How do you grip a surface where greasy side chains sit among polar, flexible loops? That is the problem posed by this site on a DUF5640 domain-containing protein from Bacillus. Its strands offer methionine, leucine, isoleucine and phenylalanine, while its loops mix aromatic rings with glutamines and an aspartate. A binder has to cover the nonpolar parts without leaving polar groups stranded, cut off from water and short of a partner.

Here is the target: MRFHKLLLASIFTLVLLAGCSSDSSKVVGEWVDQFGVMTFEFKKDGAYTLDSGYGGNEGTYEVDGKNLTLNFNDQTLKFAYNFNGDKLELKGEGDVQPIVLTKVE

And here is our starting nanobody: QVQLVESGGGLVQSGDSLRLSCTASGRALGGWTMGWYRQAPGKRRELVADINYYGFAFYADSVKGRFTISRDNTKDTVYLQMNSLKPEDTAVYYCNARDMKTGADYWGKGTQVTVSS

This is the structural model for those sequences.
Amino acid sequence: MRFHKLLLASIFTLVLLAGCSSDSSKVVGEWVDQFGVMTFEFKKDGAYTLDSGYGGNEGTYEVDGKNLTLNFNDQTLKFAYNFNGDKLELKGEGDVQPIVLTKVE
Amino acid sequence: QVQLVESGGGLVQSGDSLRLSCTASGRALGGWTMGWYRQAPGKRRELVADINYYGFAFYADSVKGRFTISRDNTKDTVYLQMNSLKPEDTAVYYCNARDMKTGADYWGKGTQVTVSS
Repeated sequence: MRFHKLLLASIFTLVLLAGCSSDSSKVVGEWVDQFGVMTFEFKKDGAYTLDSGYGGNEGTYEVDGKNLTLNFNDQTLKFAYNFNGDKLELKGEGDVQPIVLTKVE
Repeated sequence: QVQLVESGGGLVQSGDSLRLSCTASGRALGGWTMGWYRQAPGKRRELVADINYYGFAFYADSVKGRFTISRDNTKDTVYLQMNSLKPEDTAVYYCNARDMKTGADYWGKGTQVTVSS
């Protein structure tokens, strides 16, 4: 009983940390923008791909609690992110239109 | 229909800067890509730079570090800032808008940029 409780607590803690501890796990997957012209795939290893129909790009991304950062060609793009219902919203700097992403099932 | 009107071309000396503008009218351009192409006499039209609705930009290798594309979606206007101009940048510069869902292209009439040595 005592070892079972400790073991279960350890397993439960690891599952909770793996499943709930980071916004980066929520980002993983395939997402399409509101116009259907950009598809992101964010991978578990921190890689991403972008299919924009004009030229595919790939690079790395980071999620740090408030920002999603893309490395894109010779640029670093920083977005404030927000999960809003089933959508992921990315707001860049300036007057650029926010990206509203819907997860592809 | 989309109409594109370029401005800002001219005659400059090597090392100078120019800024091109292109304003679109006729349709909403959400999800469209806008860009600049150029054509020198006797050569094929080539991509200089383009920029999607969200500000993701792509540049030809020959202009990287010298040219900057930007876009103001509230004005449906794309800009090309051209710094450190060289005689080989001499061309007619054409504005393009492309519907990325259908592949439809629209072109401006072009603006001449001439760079003397």

Every structure and binding effect here comes from computation, not measurement. Numbering runs sequentially along each chain, not by an antibody scheme. Target residues are always labelled as such, and all others belong to the binder; note that each chain has a Y54.

At the outset, CDR2 makes most of the contact through D50, Y53, Y54 and F56, with M100 and K101 joining from CDR3. Each round makes substitutions in the best design so far, the incumbent, and is judged against it.

## Round 1: Changing the charges

We begin with D50M+D99N+K101E. D50 hydrogen-bonds to target Y54, K101 rests against target V37, and D99 has no lasting contact.

The result is a large predicted loss. The variant cannot be placed reliably on the target, so contacts cannot tell us which change matters.

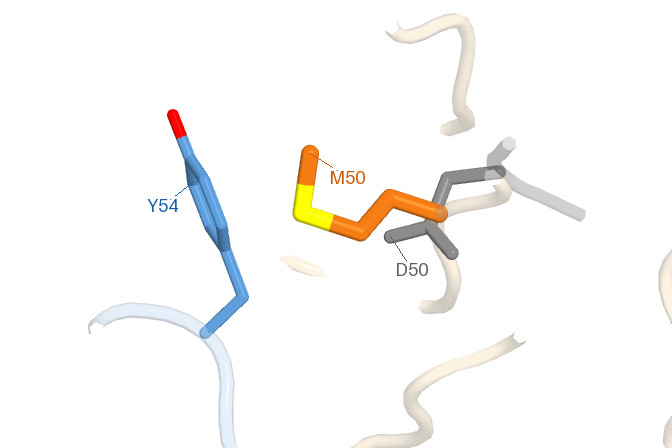
D50M beside target Y54, with the old side chain in gray, the new one in orange and the target in blue. Throughout, dashed lines are the polar contacts of just the one model drawn; some don't hold up in repeat predictions, and the text doesn't count them.

## Round 2: Neighbors in CDR2

Next comes Y53F+Y54N+G55D. Y53 touches target F35 and Q97, while Y54 hydrogen-bonds to target D33 and Q34 and lies against target M38, P98 and I99. G55 has no steady partner.

Computed binding goes down sharply, again with no trustworthy pose. Losing the well-connected Y54 ring is a plausible cause, though replacing glycine could also strain the loop.

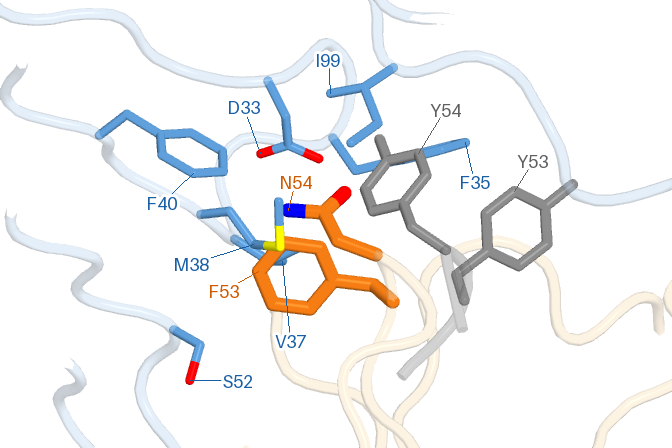
Y54N and Y53F, laid onto the earlier pose, near target D33, F35, M38 and I99.

## Round 3: A ring added, a ring removed

Now consider G31W+Y53L. G31, in CDR1, only grazes target F35 and V37. Y53 leans on target F35 and hydrogen-bonds to target Q97.

This pair is predicted to boost binding and becomes the incumbent. W31 covers target F35 and V37, and L53 keeps the tyrosine's neighbors without its hydrogen bond. The binder shifts, separating D50 from target Y54 and making backbone hydrogen bonds from A57 to target Q75 and from M100 to target S52. Extra buried nonpolar surface probably helps, but we cannot divide the credit.

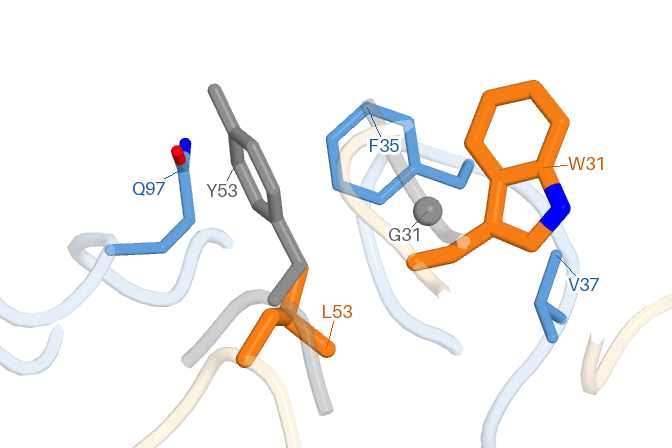
Y53L and G31W with target F35, V37 and Q97.

## Round 4: Histidine at 54

Take Y54H+T102N+G103D. Y54 still hydrogen-bonds to target D33 and Q34. In CDR3, T102 makes a backbone hydrogen bond to target Y54, which G103 brushes.

The variant ranks far lower. H54 retains only target I99, neither new CDR3 residue holds a contact, and W31 leaves target F35 and V37. Histidine may be too short to reach the tyrosine's polar partners.

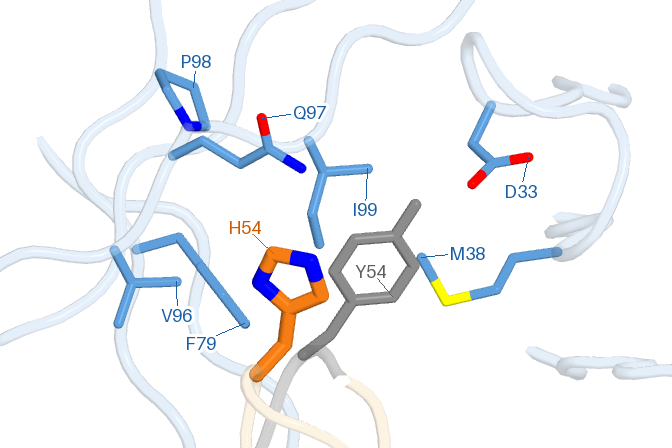
Y54H among target D33, M38, Q97, P98 and I99.

## Round 5: A methionine and two glutamates

The substitutions are D50M+M100E+K101E. D50 is now idle, M100 contacts target S52, Y54 and G55, and K101 meets target V37.

Computed binding is essentially unchanged, so the incumbent stays. M50 settles against target Y54, E100 hydrogen-bonds to that same tyrosine, and E101 reaches target F35. But W31 and L53 both let go of target F35, so gains and losses may cancel.

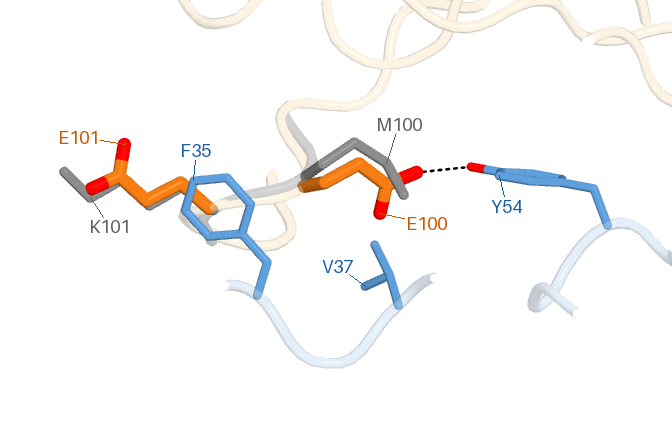
M100E and K101E near target F35, V37 and Y54, with the old binder laid onto the new pose.

## Round 6: Leaving the lysine in place

What about just D50M+M100E? Again we replace the idle D50 and the M100 beside target Y54, but K101 remains.

It too ranks about level and is set aside. M50 again finds target Y54, and E100 hydrogen-bonds to it, while binder Y54 loses its bond to target D33. Comparing these two rounds suggests that K101E matters little in this setting.

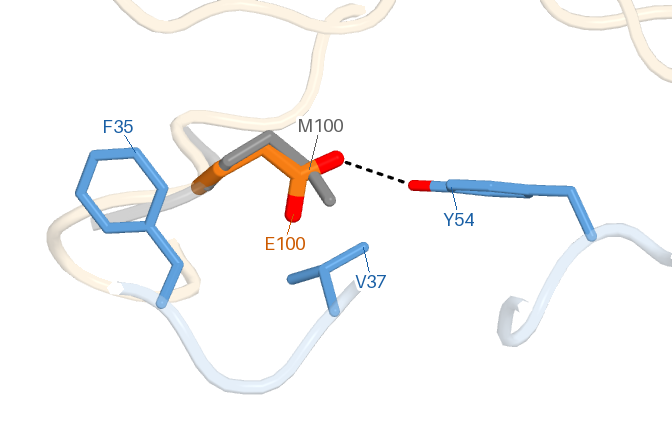
M100E near target F35, V37 and Y54, with the old binder laid onto the new pose.

## Round 7: Two smaller side chains

In T33S+F56L, the old residues could hardly differ more. T33 has no stable contact, whereas F56 nestles in a largely hydrophobic patch that includes target F40, L50, L70, F72 and L77.

We get a large predicted loss. L56 touches only target M38, and although F58 gains target L50 and G56, the A57 and M100 backbone bonds disappear. Leucine apparently cannot hold the ring's place.

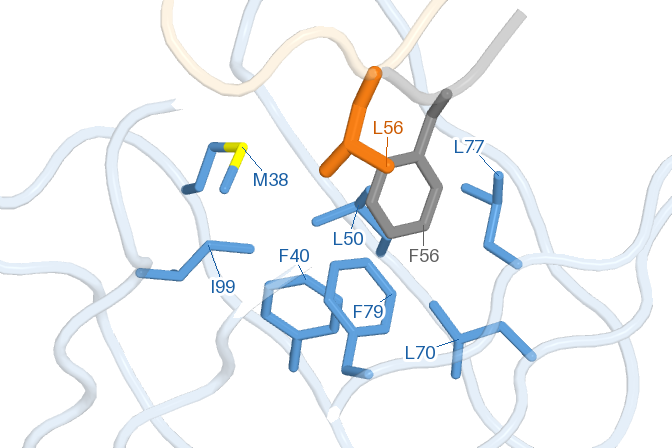
F56L amid target M38, F40, L50, L77 and F79.

## Round 8: Serine at 30, glutamate at 101

Next is G30S+K101E. G30 has no regular partner, and K101 lies against target V37.

The pair is predicted to diminish binding greatly. S30 gains a hydrogen bond to target Q97, but E101 merely skims target F35, and the shifted binder loses the contacts of W31 with target V37 and A57 with target Q75. The new bond seemingly does not repay the rearrangement.

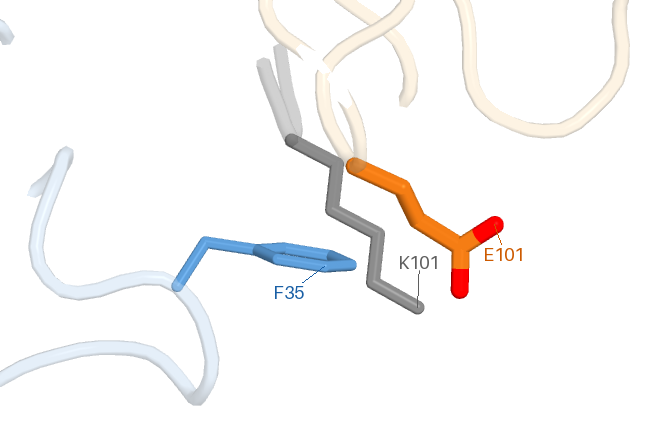
K101E beside target F35, with the old binder laid onto the new pose.

## Round 9: Three tyrosines

Now we try F56Y+F58Y+G103Y. F56 occupies the hydrophobic patch, while F58 and G103 make glancing contact with target N73 and Y54, respectively.

Computed binding drops steeply, and no dependable pose emerges. Burying a hydroxyl at 56 could be costly, but that remains a guess.

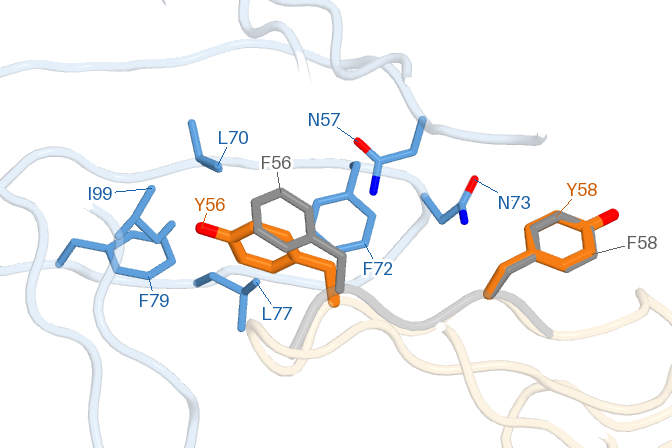
F56Y and F58Y, laid onto the earlier pose, near target N57, L70, F72, N73 and L77.

## Round 10: Leucine with glutamate

F56L+M100E replaces both the ring in the hydrophobic patch and the methionine lying along target Y54 and G55.

This ranks far below the incumbent. L56 again reaches only target M38, E100 scarcely meets target V37, and A57 loses its bond to target Q75. As in round 7, nothing seems to make up for the ring's contacts.

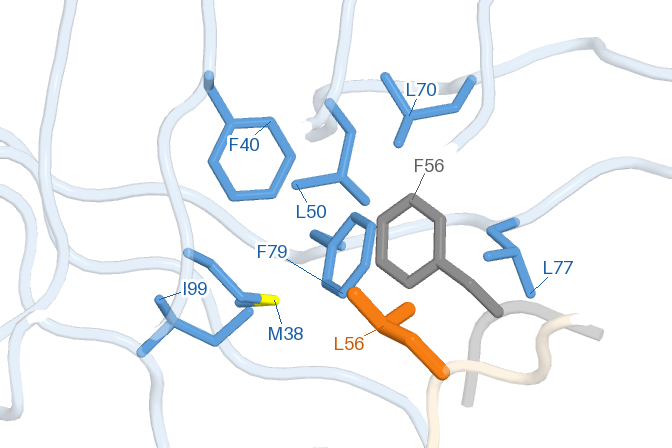
F56L surrounded by target M38, F40, L50, L70 and L77.

## Round 11: Valine at 54

Consider Y54V+Y59M+G103Y. Y54 bonds to target D33 and Q34, Y59 lightly touches target Q75, and G103 grazes target Y54.

The outcome is a predicted loss. V54 moves to target F40 and L50, Y103 meets target Y54, and M59 finds no steady partner. Valine's side chain cannot hydrogen-bond, which may outweigh the new packing.

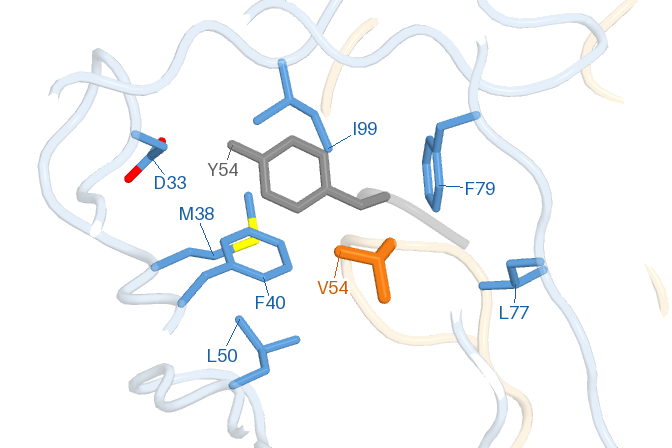
Y54V with target D33, M38, F40, L50 and I99.

## Round 12: Positions 30, 50 and 56

G30S+D50M+F56L combines substitutions we have already met. G30 and D50 lack steady contacts, and F56 sits in its hydrophobic patch.

Computed binding goes up, and we have a new incumbent. The pose shifts: L56 touches target M38 and F79, M50 and framework L47 meet target Y54, and F58 lies across target L50, S52, G55 and G56. S30 just reaches target Q97.

Why does leucine fare better here? Perhaps the packing around target Y54 supports an arrangement that rounds 7 and 10 left poorly anchored. Yet D50M has brought no gain in other company, so the credit belongs to the combination.

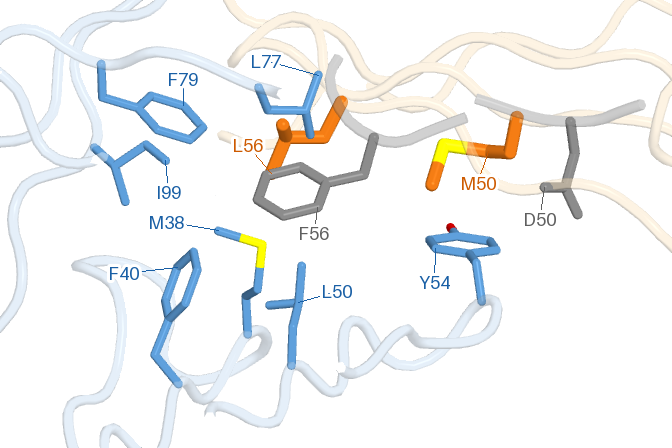
F56L and D50M with target M38, L50, Y54 and F79.

## Round 13: An acidic CDR3

On this new background we test M100E+K101E. M100 now rests on target F35, and K101 has no persistent contact.

The variant ranks lower. E101 picks up target F35, but E100 only skirts target F35, V37 and Y54. A carboxylate is probably a poorer neighbor than methionine for this nonpolar spot.

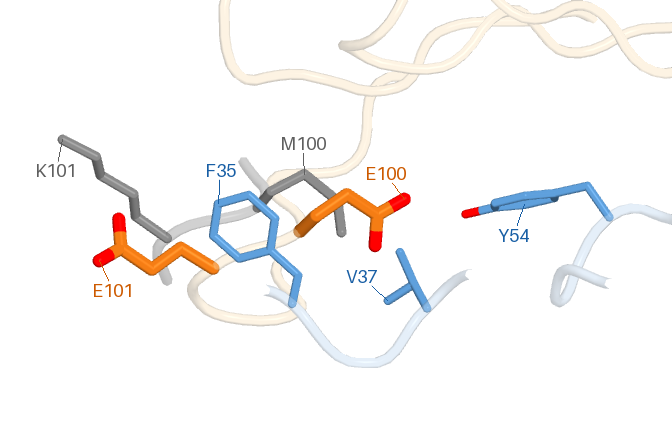
M100E and K101E beside target F35, V37 and Y54.

## Round 14: Positions 33 and 58

Next comes T33V+F58H. T33 touches target Y54, and F58 spans target L50, S52, G55 and G56.

The predicted loss is large, and the binder's position becomes uncertain. Glycines leave backbone exposed for a flat ring to cover, and the smaller, more polar histidine may do that badly, though T33V could also be responsible.

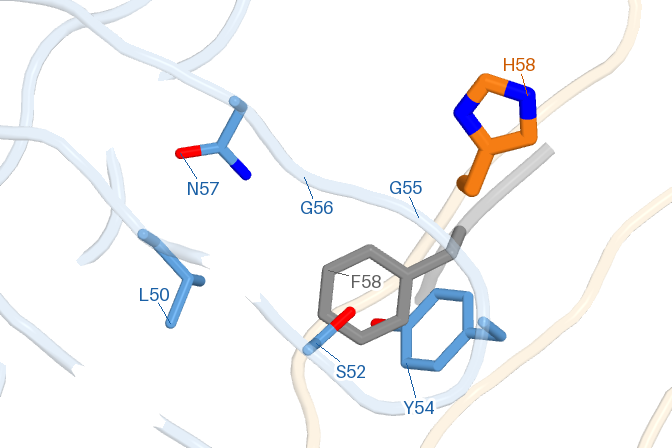
F58H near target L50, S52, Y54, G55 and G56.

## Round 15: CDR1 and a charge reversal

Now take L29I+T33S+K101E. Of the old residues, only T33 has a steady contact, with target Y54.

This is a predicted gain, and all three substitutions enter the incumbent. I29 remains unengaged, while S33 and E101 only brush target Y54 and F35, respectively, which hardly explains the result. The benefit may be indirect, since S30 gains a backbone hydrogen bond to target Q97 and M100 adds target V37.

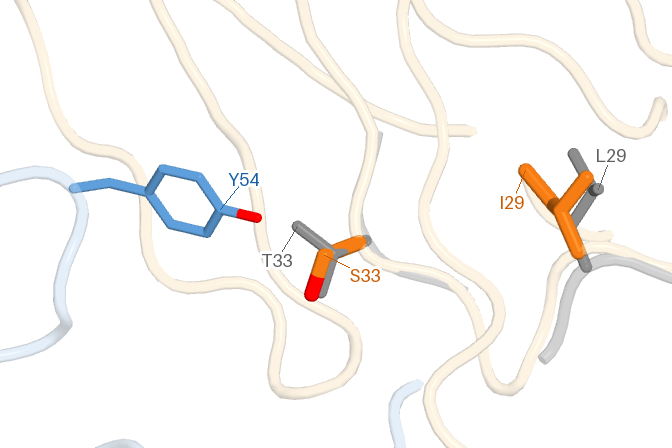
T33S and L29I, shown with target Y54.

## Round 16: Two reversions and a glutamine

Here we make W31G+M50D+L53Q. W31 and L53 both lie against target F35 and Q97, with L53 also bonding to the latter backbone to backbone. M50 contacts target Y54.

Computed binding falls a long way. G31 and D50 hold nothing, Q53 moves to target V96, and binder Y54 loses target D33. Those three nonpolar side chains likely help to fix the pose together.

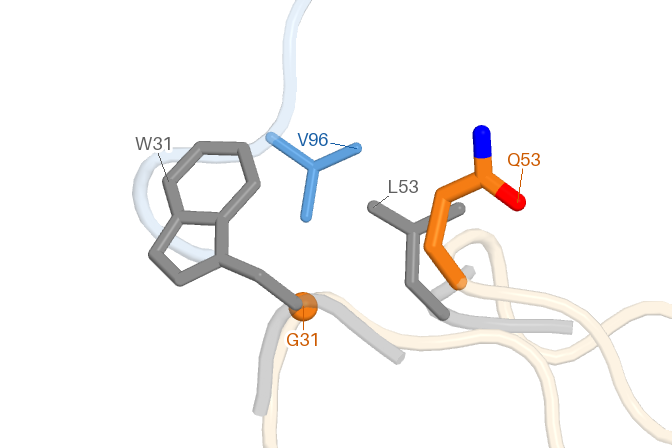
L53Q and W31G with target V96, the old binder laid onto the new pose.

## What this target wants

The best design overall comes from round 15. It carries L29I+G30S+G31W+T33S+D50M+Y53L+F56L+K101E, ranks far higher than the start, and has a confidently predicted interface.

Its sequence is: QVQLVESGGGLVQSGDSLRLSCTASGRAISWWSMGWYRQAPGKRRELVAMINLYGLAFYADSVKGRFTISRDNTKDTVYLQMNSLKPEDTAVYYCNARDMETGADYWGKGTQVTVSS

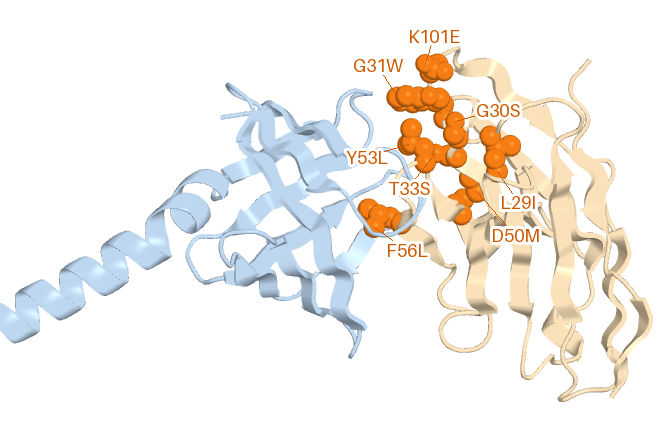
The whole final complex, with the target in pale blue, the binder in pale orange and side chains that differ from the start as orange spheres.

The predictions favor broad nonpolar coverage around a tyrosine at binder position 54, which hydrogen-bonds to target D33 while lying against target M38, Q97, P98 and I99. Around target F35, they favor a large aromatic at 31, leucine at 53 and methionine at 100. Around target Y54, they favor hydrophobic side chains at 47 and 50, with phenylalanine at 58 covering the neighboring glycines. Backbone hydrogen bonds tie S30 and L53 to target Q97, and framework N73 bonds to the backbone of target D95.

Position 56 is best kept hydrophobic, with its size depending on the pose: leucine displaces phenylalanine only when it arrives alongside S30 and M50. T33S and K101E also appear in both gains and losses, so neither is a rule to copy.

The predictions argue against replacing binder Y54, making 58 more polar, or stripping the nonpolar side chains from 31, 50 and 53, and no variant with glutamate at 100 ranks higher. Each warning rests on substitutions made in groups, so judge a side chain together with its neighbors and the pose they produce.